# Tuning a minibinder against a bacterial ferredoxin

The target is a ferredoxin from a Planctomycetota bacterium: MTNAPEPQPENVPGRFYVDTNCIDCGLCPNVAPNHFAENDAGTHTFVYAQPRTPGEEAECEEAAATCPTQSIRNDGAEMAQAG

The starting binder has 94 residues: PINELEELAEEVANNPEGLSEETIRSWTEKLKRIVGEENKLVRSFIKTRNYMLREADETDDEDEKQELYKRLRRTLIIVLRKLGVKIPDEELPS

The two are predicted to dock like this:
Amino acid sequence: MTNAPEPQPENVPGRFYVDTNCIDCGLCPNVAPNHFAENDAGTHTFVYAQPRTPGEEAECEEAAATCPTQSIRNDGAEMAQAG
Amino acid sequence: PINELEELAEEVANNPEGLSEETIRSWTEKLKRIVGEENKLVRSFIKTRNYMLREADETDDEDEKQELYKRLRRTLIIVLRKLGVKIPDEELPS
């Protein structure tokens, strides 16, 4: 049974992504502004740049921890291996 | 001022258990007073808090309520760090 919501379409491929449960609380683009952005309509956020260093990964993990709907997932590498 | 934020951070870090909605709201009021409601991090934290307190209110499971309050405490710690507060590593779950 799959209860996992779909990734938002604006996410760039990679480990982190925002899914459709996002309520646009605004924390993640303020916690990790180099990786998360709000869409133009102001309805959700998405990942525009994947982390490249352990420090950047920690920042994205912090952003995920702040998400009230737990909409920031980190299993996207397995889903992004479309070839 | 930074000294008041540091005092709030110490209070938040020193109360990891037995949390309540009143405690979360009290910490939020202090954050609002010190930083101001116009700050984007403060506004975003308040929106997050409102969502999670509503979730806590909709359950009768005290363990679930405590988990939600602990998540809010941790979120507040992250917010305080982004506002420039130095939080000792020992005071964080690590």
């Amino acid at each position: 049974m799959t209860n996992a919501p779909e990734p938002q379409p604006e996410n760039v491929p990679g480990r982190f992504y925002v899914d459709t449960n996002c309520i646009d609380c605004g924390l993640c683009p303020n916690v990790a502004p180099n990786h998360f952005a709000e869409n133009d309509a102001g309805t959700h956020t998405f990942v525009y740049a994947q982390p490249r260093t352990p420090g950047e990964e920690a920042e994205c993990e912090e952003a995920a921890a702040t998400c009230p709907t737990q909409s920031i997932r980190n299993d996207g590498a397995e889903m992004a291996q479309a070839g | 001022p930074i000294n008041e934020l540091e005092e709030l951070a110490e209070e938040v870090a020193n109360n990891p258990e037995g949390l309540s909605e009143e405690t979360i709201r009290s910490w939020t009021e202090k954050l609002k007073r010190i930083v101001g409601e116009e700050n984007k991090l403060v506004r975003s934290f308040i929106k997050t808090r409102n969502y999670m307190l509503r979730e806590a209110d909709e359950t009768d499971d005290e363990d679930e309520k405590q988990e939600l309050y602990k998540r809010l405490r941790r979120t507040l710690i992250i917010v305080l760090r982004k506002l420039g507060v130095k939080i000792p590593d020992e005071e964080l779950p690590s």

The site on the target combines helical residues (L27, N30, V31, E59, E62, A65, T66) with the loop stretches I23 to G26 and C67 to Q70. It offers nonpolar surface, backbone groups open to hydrogen bonding, and acidic side chains. The binder faces it with helices 3 and 4.

Every structure and effect described here comes from computation, not measurement. Each design is compared with its parent, the best design so far.

## L41→Q + V79→M

How would you rate L41→Q + V79→M for predicted binding?

Result: Very harmful, most likely. In the parent, binder L41 rests against target N30, and binder V79 grazes target L27. The variant cannot be placed reliably on the target, so its contacts are unknown and neither mutation can be singled out. The starting design remains the parent.

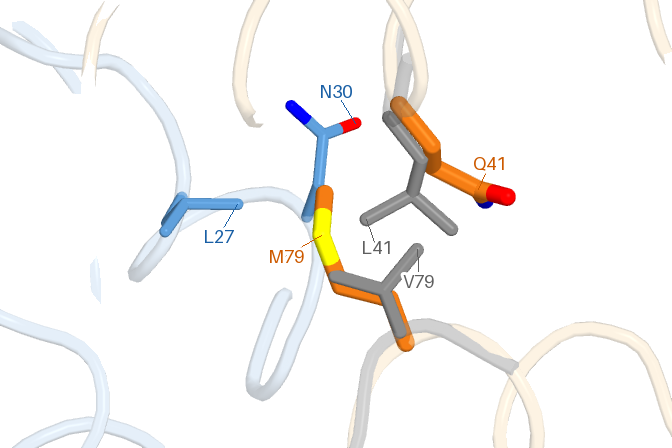
L41→Q + V79→M laid onto the parent's pose near target L27 and N30, with old side chains gray, new ones orange and target residues blue. Here and below, any dashes link polar atoms that lie close in one sampled model; the discussion ignores those that don't recur across predictions.

## K40→S + L41→F + M52→L + R74→Y

Does K40→S + L41→F + M52→L + R74→Y leave predicted binding better or worse?

Result: Better. Binder K40 only brushes target N30, whereas S40 hydrogen-bonds to it. Binder S44 also bonds to N30, giving up the backbone of target G26. The new F41 and L52 keep the packing on target N30 and P68, respectively, and Y74 reaches target T66 where R74 has no steady partner. Both the new bonds and the aromatic packing may contribute. This design becomes the parent.

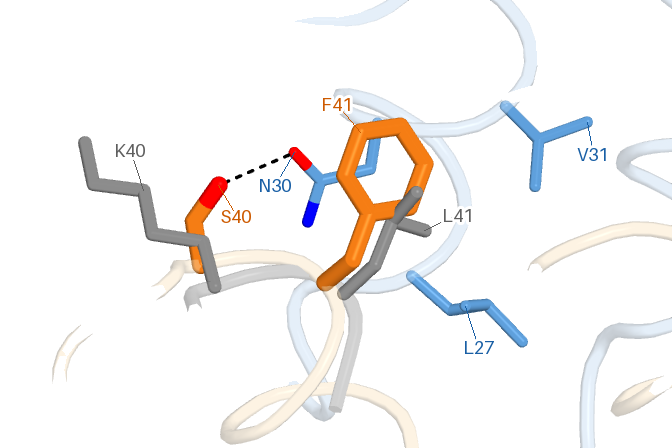
L41→F and K40→S beside target L27, N30 and V31.

## P1→S + E91→A

Does P1→S + E91→A compromise predicted binding?

Result: No, it improves it. Both positions lie in binder loops, with no steady target contact before or after, so the contacts do not explain the gain. Both mutations are carried forward.

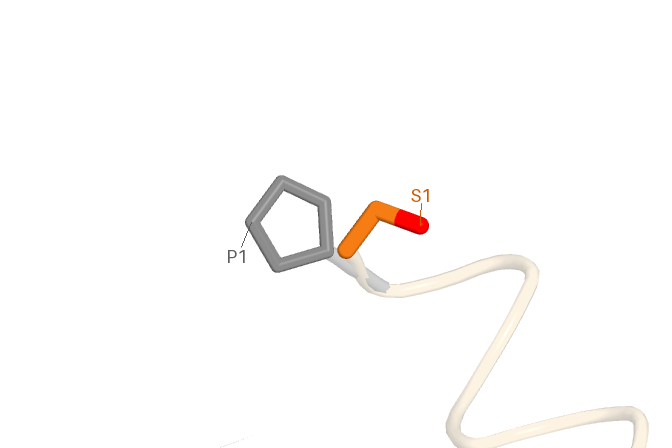
P1→S, with no target residue close enough to draw.

## R71→Y + I78→M + R81→Q + K82→R

Is R71→Y + I78→M + R81→Q + K82→R predicted to improve on the parent?

Result: No, it is a large step backward. On helix 4, R71 hydrogen-bonds to the target backbone at C67 and P68; Y71 bonds at T66 and C67 instead. Binder M78 and Q81 lose touch with target E62, and R82 pairs with E62 but not E59. Binder Y74 and T75 also leave target T66. New bonds from helix 3 apparently cannot compensate, and the parent stays.

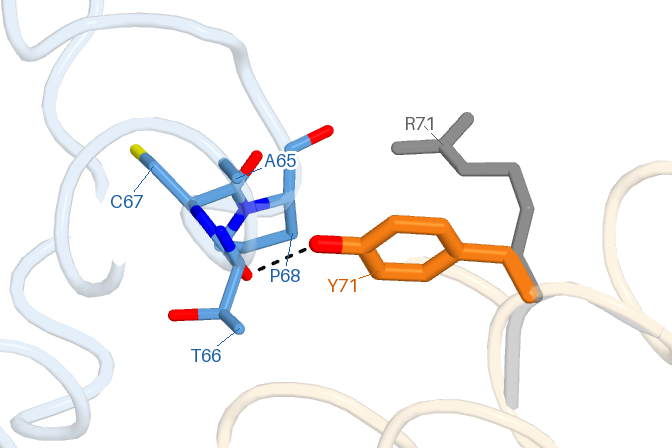
R71→Y near target A65 to P68, with the parent laid onto the new pose.

## F41→W + F45→R + R71→K + R81→V

Weaker or stronger in prediction: the binder with F41→W + F45→R + R71→K + R81→V?

Result: Much weaker, with no dependable bound arrangement. Valine cannot reproduce the salt bridge from binder R81 to target E62, and lysine lacks the broad hydrogen-bonding tip of R71. Binder F45 has no steady target contact, so a charge there might instead disturb the binder's own packing. All four are dropped.

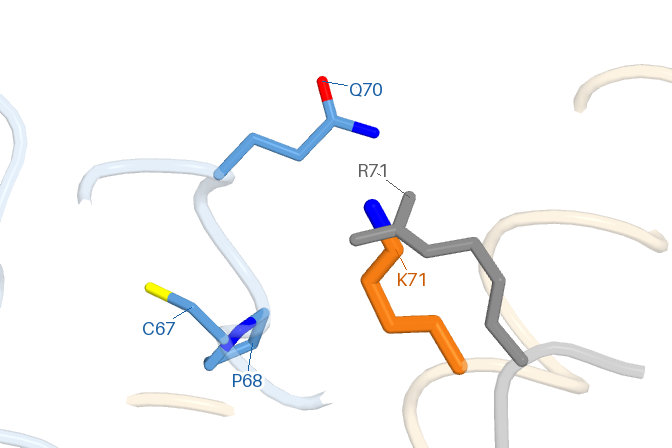
R71→K beside target C67, P68 and Q70.

## R71→L + I78→Y + R81→N + K82→H

How does R71→L + I78→Y + R81→N + K82→H rate for modelled binding?

Result: Most likely very harmful. Binder L71 merely skims target P68, without arginine's hydrogen bonds. Y78 keeps target T66 but loses V31 and E62, while binder N81 and H82 form no salt bridges. Helix 3 gains polar contacts but sheds packing. The loss of helix 4's positive side chains is a plausible cause, and the parent is kept.

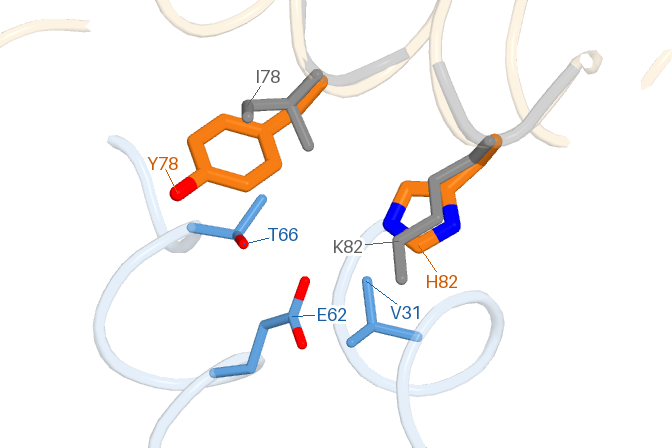
I78→Y and K82→H near target V31, E62 and T66, with the parent laid onto the new pose.

## F41→Y + L52→F

Is binding expected to be better or worse with F41→Y + L52→F?

Result: Far worse. Both side chains keep their old partners and add more: Y41 reaches target L27 and the N30 backbone, and F52 reaches target T69. However, binder S40 loses its backbone bond to N30, and binder S44 and T48 stop packing against target G26 and L27. The larger rings may shift helix 3 out of its close fit. Neither is retained.

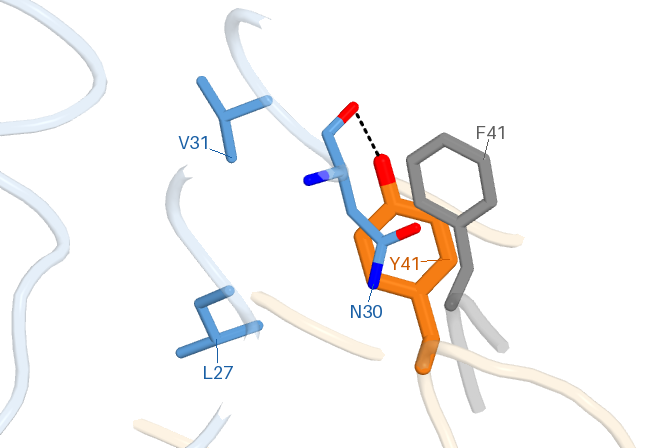
F41→Y beside target L27, N30 and V31.

## R71→E + Y74→L

Does R71→E + Y74→L compromise computed binding?

Result: Yes, severely. A charged glutamate cannot donate the hydrogen bonds that binder R71 makes to target C67 and P68, and E71 only grazes that loop. Binder L74 loses the contact that tyrosine's ring has with target A65 and T66. Either loss could matter, and the parent stands.

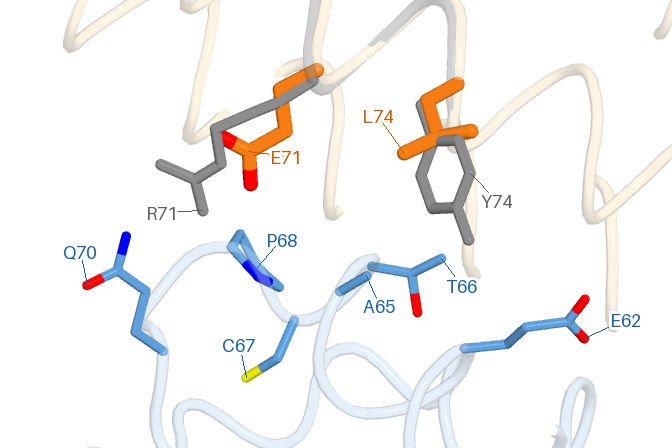
R71→E + Y74→L facing target E62, A65 to P68, and Q70.

## K47→E + Y51→S + R71→F + R81→D

Would you expect K47→E + Y51→S + R71→F + R81→D to improve on the parent?

Result: No, it is a large predicted setback, and its placement is uncertain. In the parent, binder K47 touches target C25, and Y51 covers target I23, P68 and T69. Serine is probably too small for that patch, phenylalanine cannot make R71's hydrogen bonds, and D81 could repel target E62. The design is discarded.

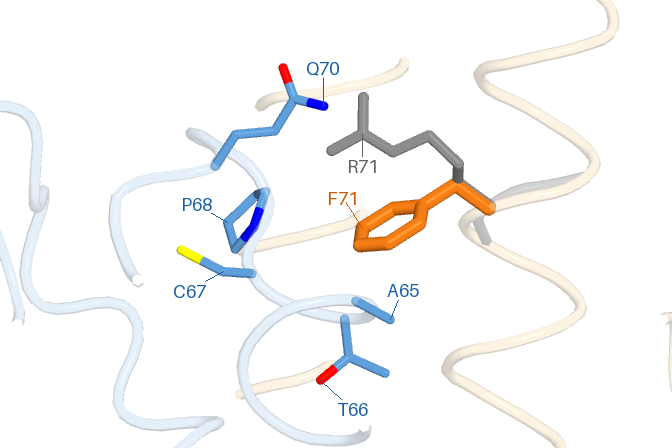
R71→F laid onto the parent's pose near target A65 to P68 and Q70.

## K47→W + K82→I

Is the binder with K47→W + K82→I modelled as weaker or stronger?

Result: Much weaker. Binder W47 trades packing on target C25 for a bond to the I23 backbone. Binder K82 bonds to the backbone of target V31 and pairs with E59, whereas I82 only brushes target L27 and N30. Binder S40 also loses its bonds to N30. These polar losses may outweigh the new bond, and the parent stays.

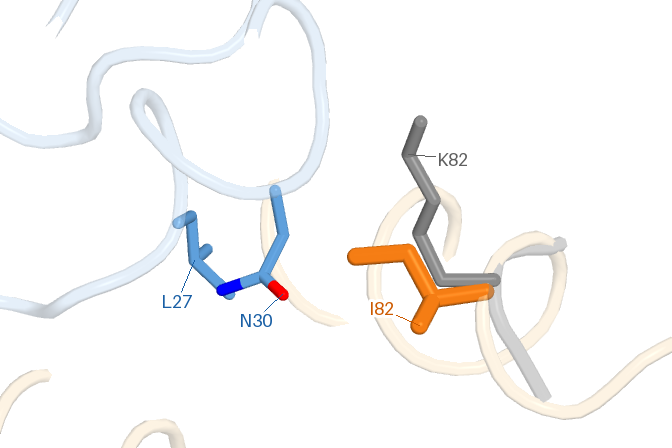
K82→I near target L27 and N30, with the parent laid onto the new pose.

## F41→Y + R71→E

How would you judge the effect of F41→Y + R71→E on predicted binding?

Result: Harmful, most likely. Binder Y41 still packs against target N30 and adds a bond to its backbone, while binder T75 gains target L27. E71 again forfeits the bonds to target C67 and P68, which seems the likelier source of harm, though it is not tested alone. Neither mutation is kept.

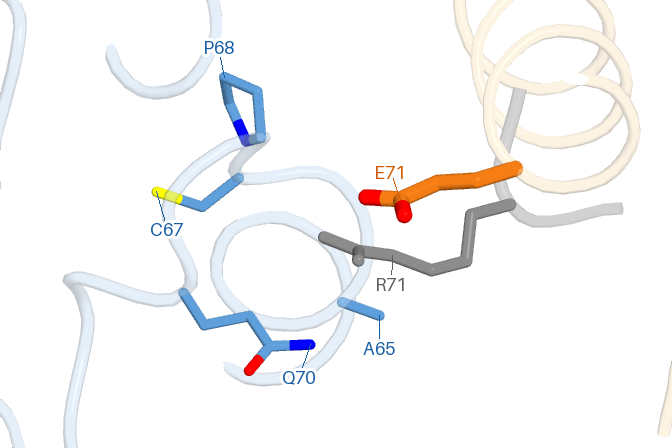
R71→E beside target A65, C67, P68 and Q70.

## S44→V + K47→P

Does S44→V + K47→P make modelled binding better or worse?

Result: Far worse. Binder V44 still sits against target G26 and L27, but touches N30 without serine's hydrogen bond. P47 loses target C25, and binder S40 loses its backbone bond to N30. Proline also interrupts helical hydrogen bonding and may distort helix 3. The parent is unchanged.

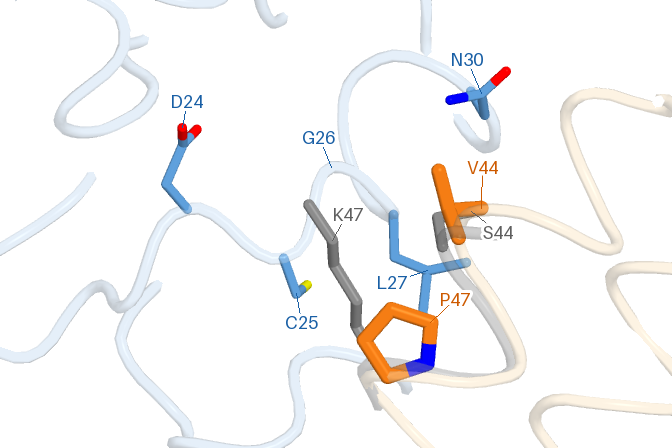
S44→V + K47→P beside target D24 to L27 and N30.

## K47→R + R71→H + Y74→L + I78→L

Is predicted binding compromised by K47→R + R71→H + Y74→L + I78→L?

Result: Yes. Binder R47 adds a bond to the backbone of target D24, and H71 bonds to target T66 in place of C67 and P68. L74 has no steady contact, and L78 keeps target V31 and E62 but loses T66. The losses along helix 4 probably exceed the gains, and the parent stays.

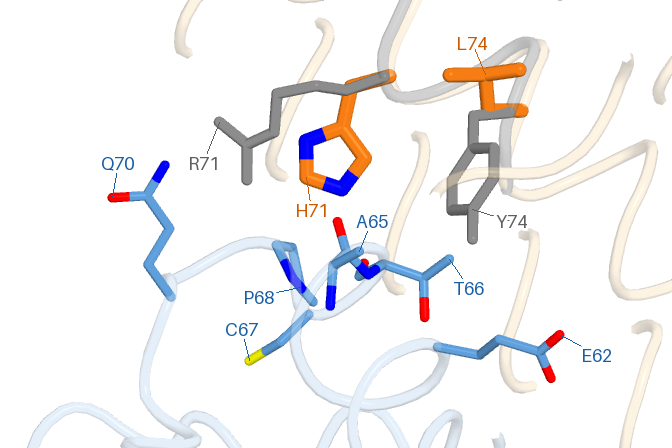
R71→H and Y74→L facing target E62, A65 to P68, and Q70.

## K47→A + K82→E

Is the K47→A + K82→E variant a predicted improvement?

Result: No, a step backward. Binder A47 still touches target C25, as lysine does. E82 gives up lysine's contacts with target V31 and E59 and puts a negative charge near target E62. That makes the charge reversal the more likely cause. Both mutations are left behind.

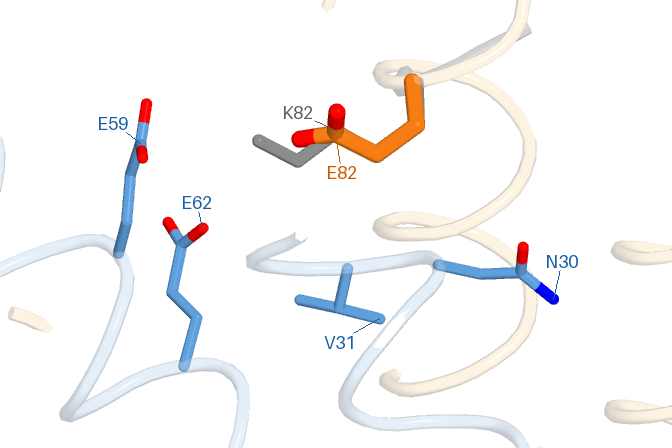
K82→E near target N30, V31, E59 and E62.

## K47→R + Y51→E

Weaker or stronger: the expected binding with K47→R + Y51→E?

Result: Much weaker, and no trustworthy complex emerges. Binder R47 preserves contact with target C25 in an earlier design, so suspicion falls on E51. A charged side chain is probably a poor substitute for a ring lying across target I23, P68 and T69. The parent is retained.

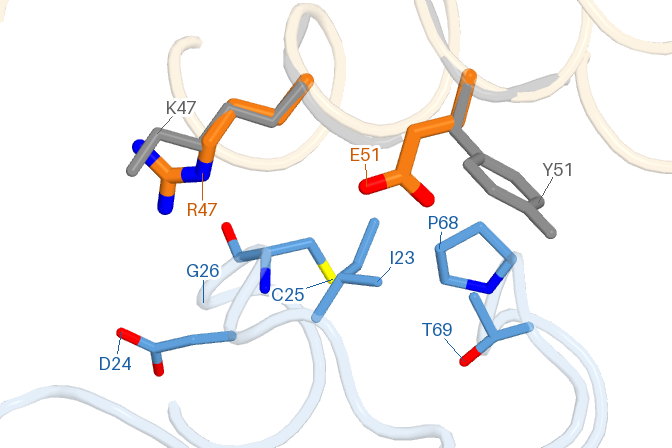
K47→R + Y51→E laid onto the parent's pose near target I23 to G26, P68 and T69.

## Y74→L + K82→Q

What rating would you give Y74→L + K82→Q for computed binding?

Result: Very harmful, most likely. Binder L74 again leaves target A65 and T66. Q82 settles against target N30 instead of V31 and E59, suggesting that a neutral amide cannot stand in for lysine. Binder S40 and S44 also lose bonds to N30, and K47 leaves target C25. The design is set aside.

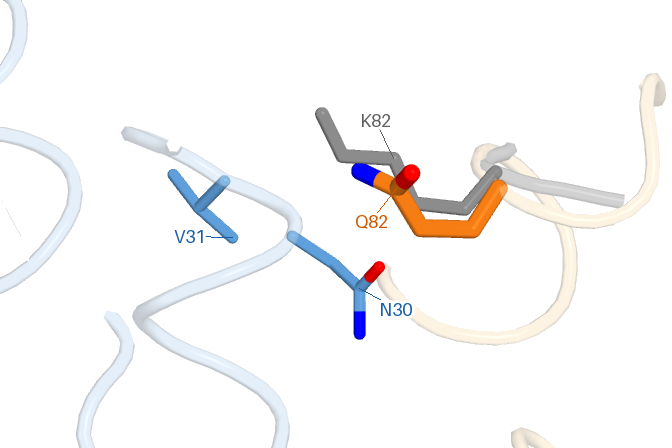
K82→Q near target N30 and V31, with the parent laid onto the new pose.

## F41→L + R71→S

Is predicted binding better or worse after F41→L + R71→S?

Result: Worse. Binder L41, the starting residue, still packs against target N30, though neighboring S40 and S44 each lose a bond to it. S71 has no steady contact and is probably too short to reach target C67 and P68 as arginine does. The parent stays.

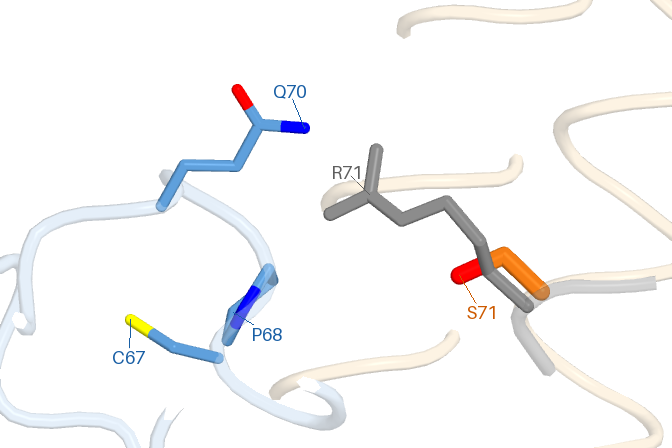
R71→S with target C67, P68 and Q70.

## S40→D + F41→H

Does S40→D + F41→H compromise modelled binding?

Result: Yes, greatly. In the parent, binder S40 hydrogen-bonds to target N30 while F41 packs against it. An acid and a more polar ring may upset that arrangement, but the variant's position is too uncertain to tell. Neither mutation is carried forward.

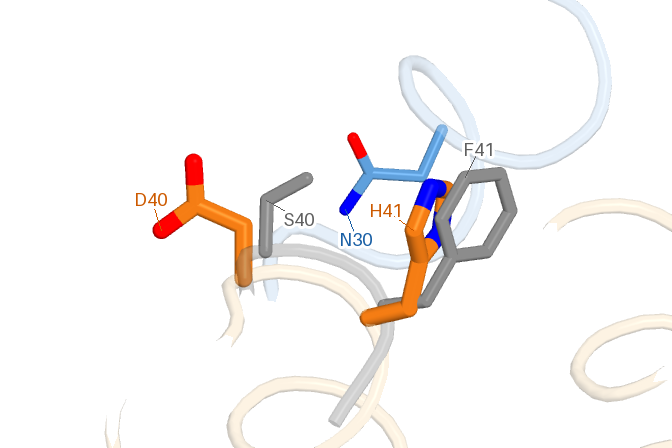
S40→D + F41→H beside target N30.

## E4→G + S26→N

Is E4→G + S26→N predicted to improve on the parent?

Result: Yes, it is an improvement. These positions sit in binder helices 1 and 2, and neither has a steady target contact before or after, so the interface offers no explanation. Both mutations are kept.

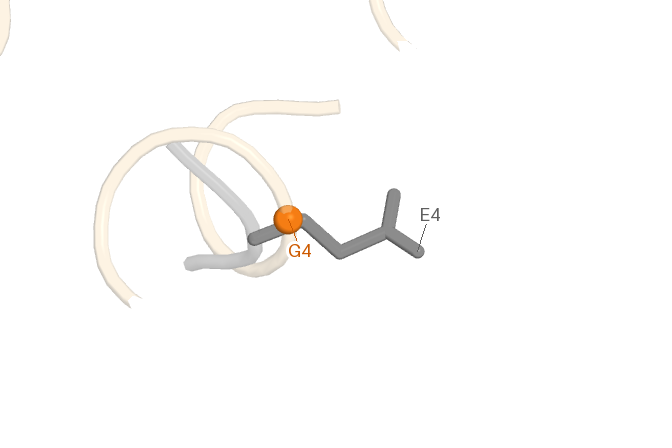
E4→G, with no target residue close enough to draw.

## The final design

The best design carries P1→S + E4→G + S26→N + K40→S + L41→F + M52→L + R74→Y + E91→A. It is predicted to bind far better than the starting binder, and its interface is modelled with confidence.

Its sequence is: SINGLEELAEEVANNPEGLSEETIRNWTEKLKRIVGEENSFVRSFIKTRNYLLREADETDDEDEKQELYKRLRYTLIIVLRKLGVKIPDEALPS

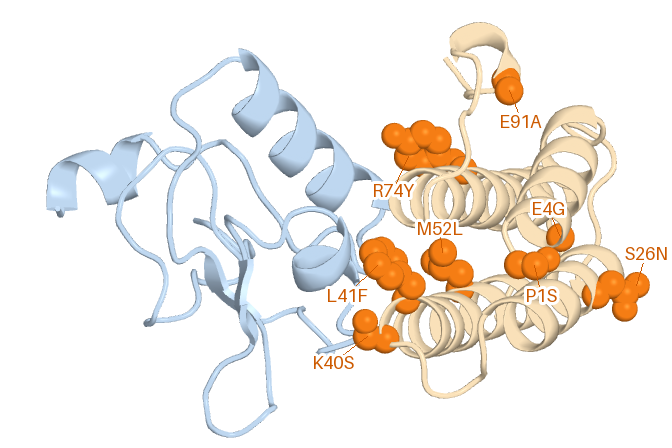
The final complex, with the target pale blue, the binder pale orange and side chains that differ from the start as orange spheres.

## What this target wants from a binder

Because mutations always come in groups here, the preference at any one position is an inference. Some gains also arise away from the interface and remain unexplained.

On binder helix 3, the predictions favor small hydrogen-bonding side chains at 40 and 44, which join F41 around target N30. Binder T48, aromatic Y51 and aliphatic L52 cover the nonpolar surface of target I23, L27 and P68. Binder K47 rests against target C25, a contact that alanine and arginine also make.

On helix 4, they favor arginine at 71, long enough to donate hydrogen bonds to the target backbone at C67 and P68; every design replacing it fares worse. Aromatic Y74, together with T75 and branched I78, packs around target T66. Positive R81 and K82 complement the target's acidic E59 and E62.

The predictions argue against acids at binder positions 51, 71, 81 and 82, loss of the rings at 51 and 74, proline within helix 3, and enlarging 41 and 52 together. Several designs add contacts yet fall behind, so the favored mutations are those that leave the neighboring fit largely intact.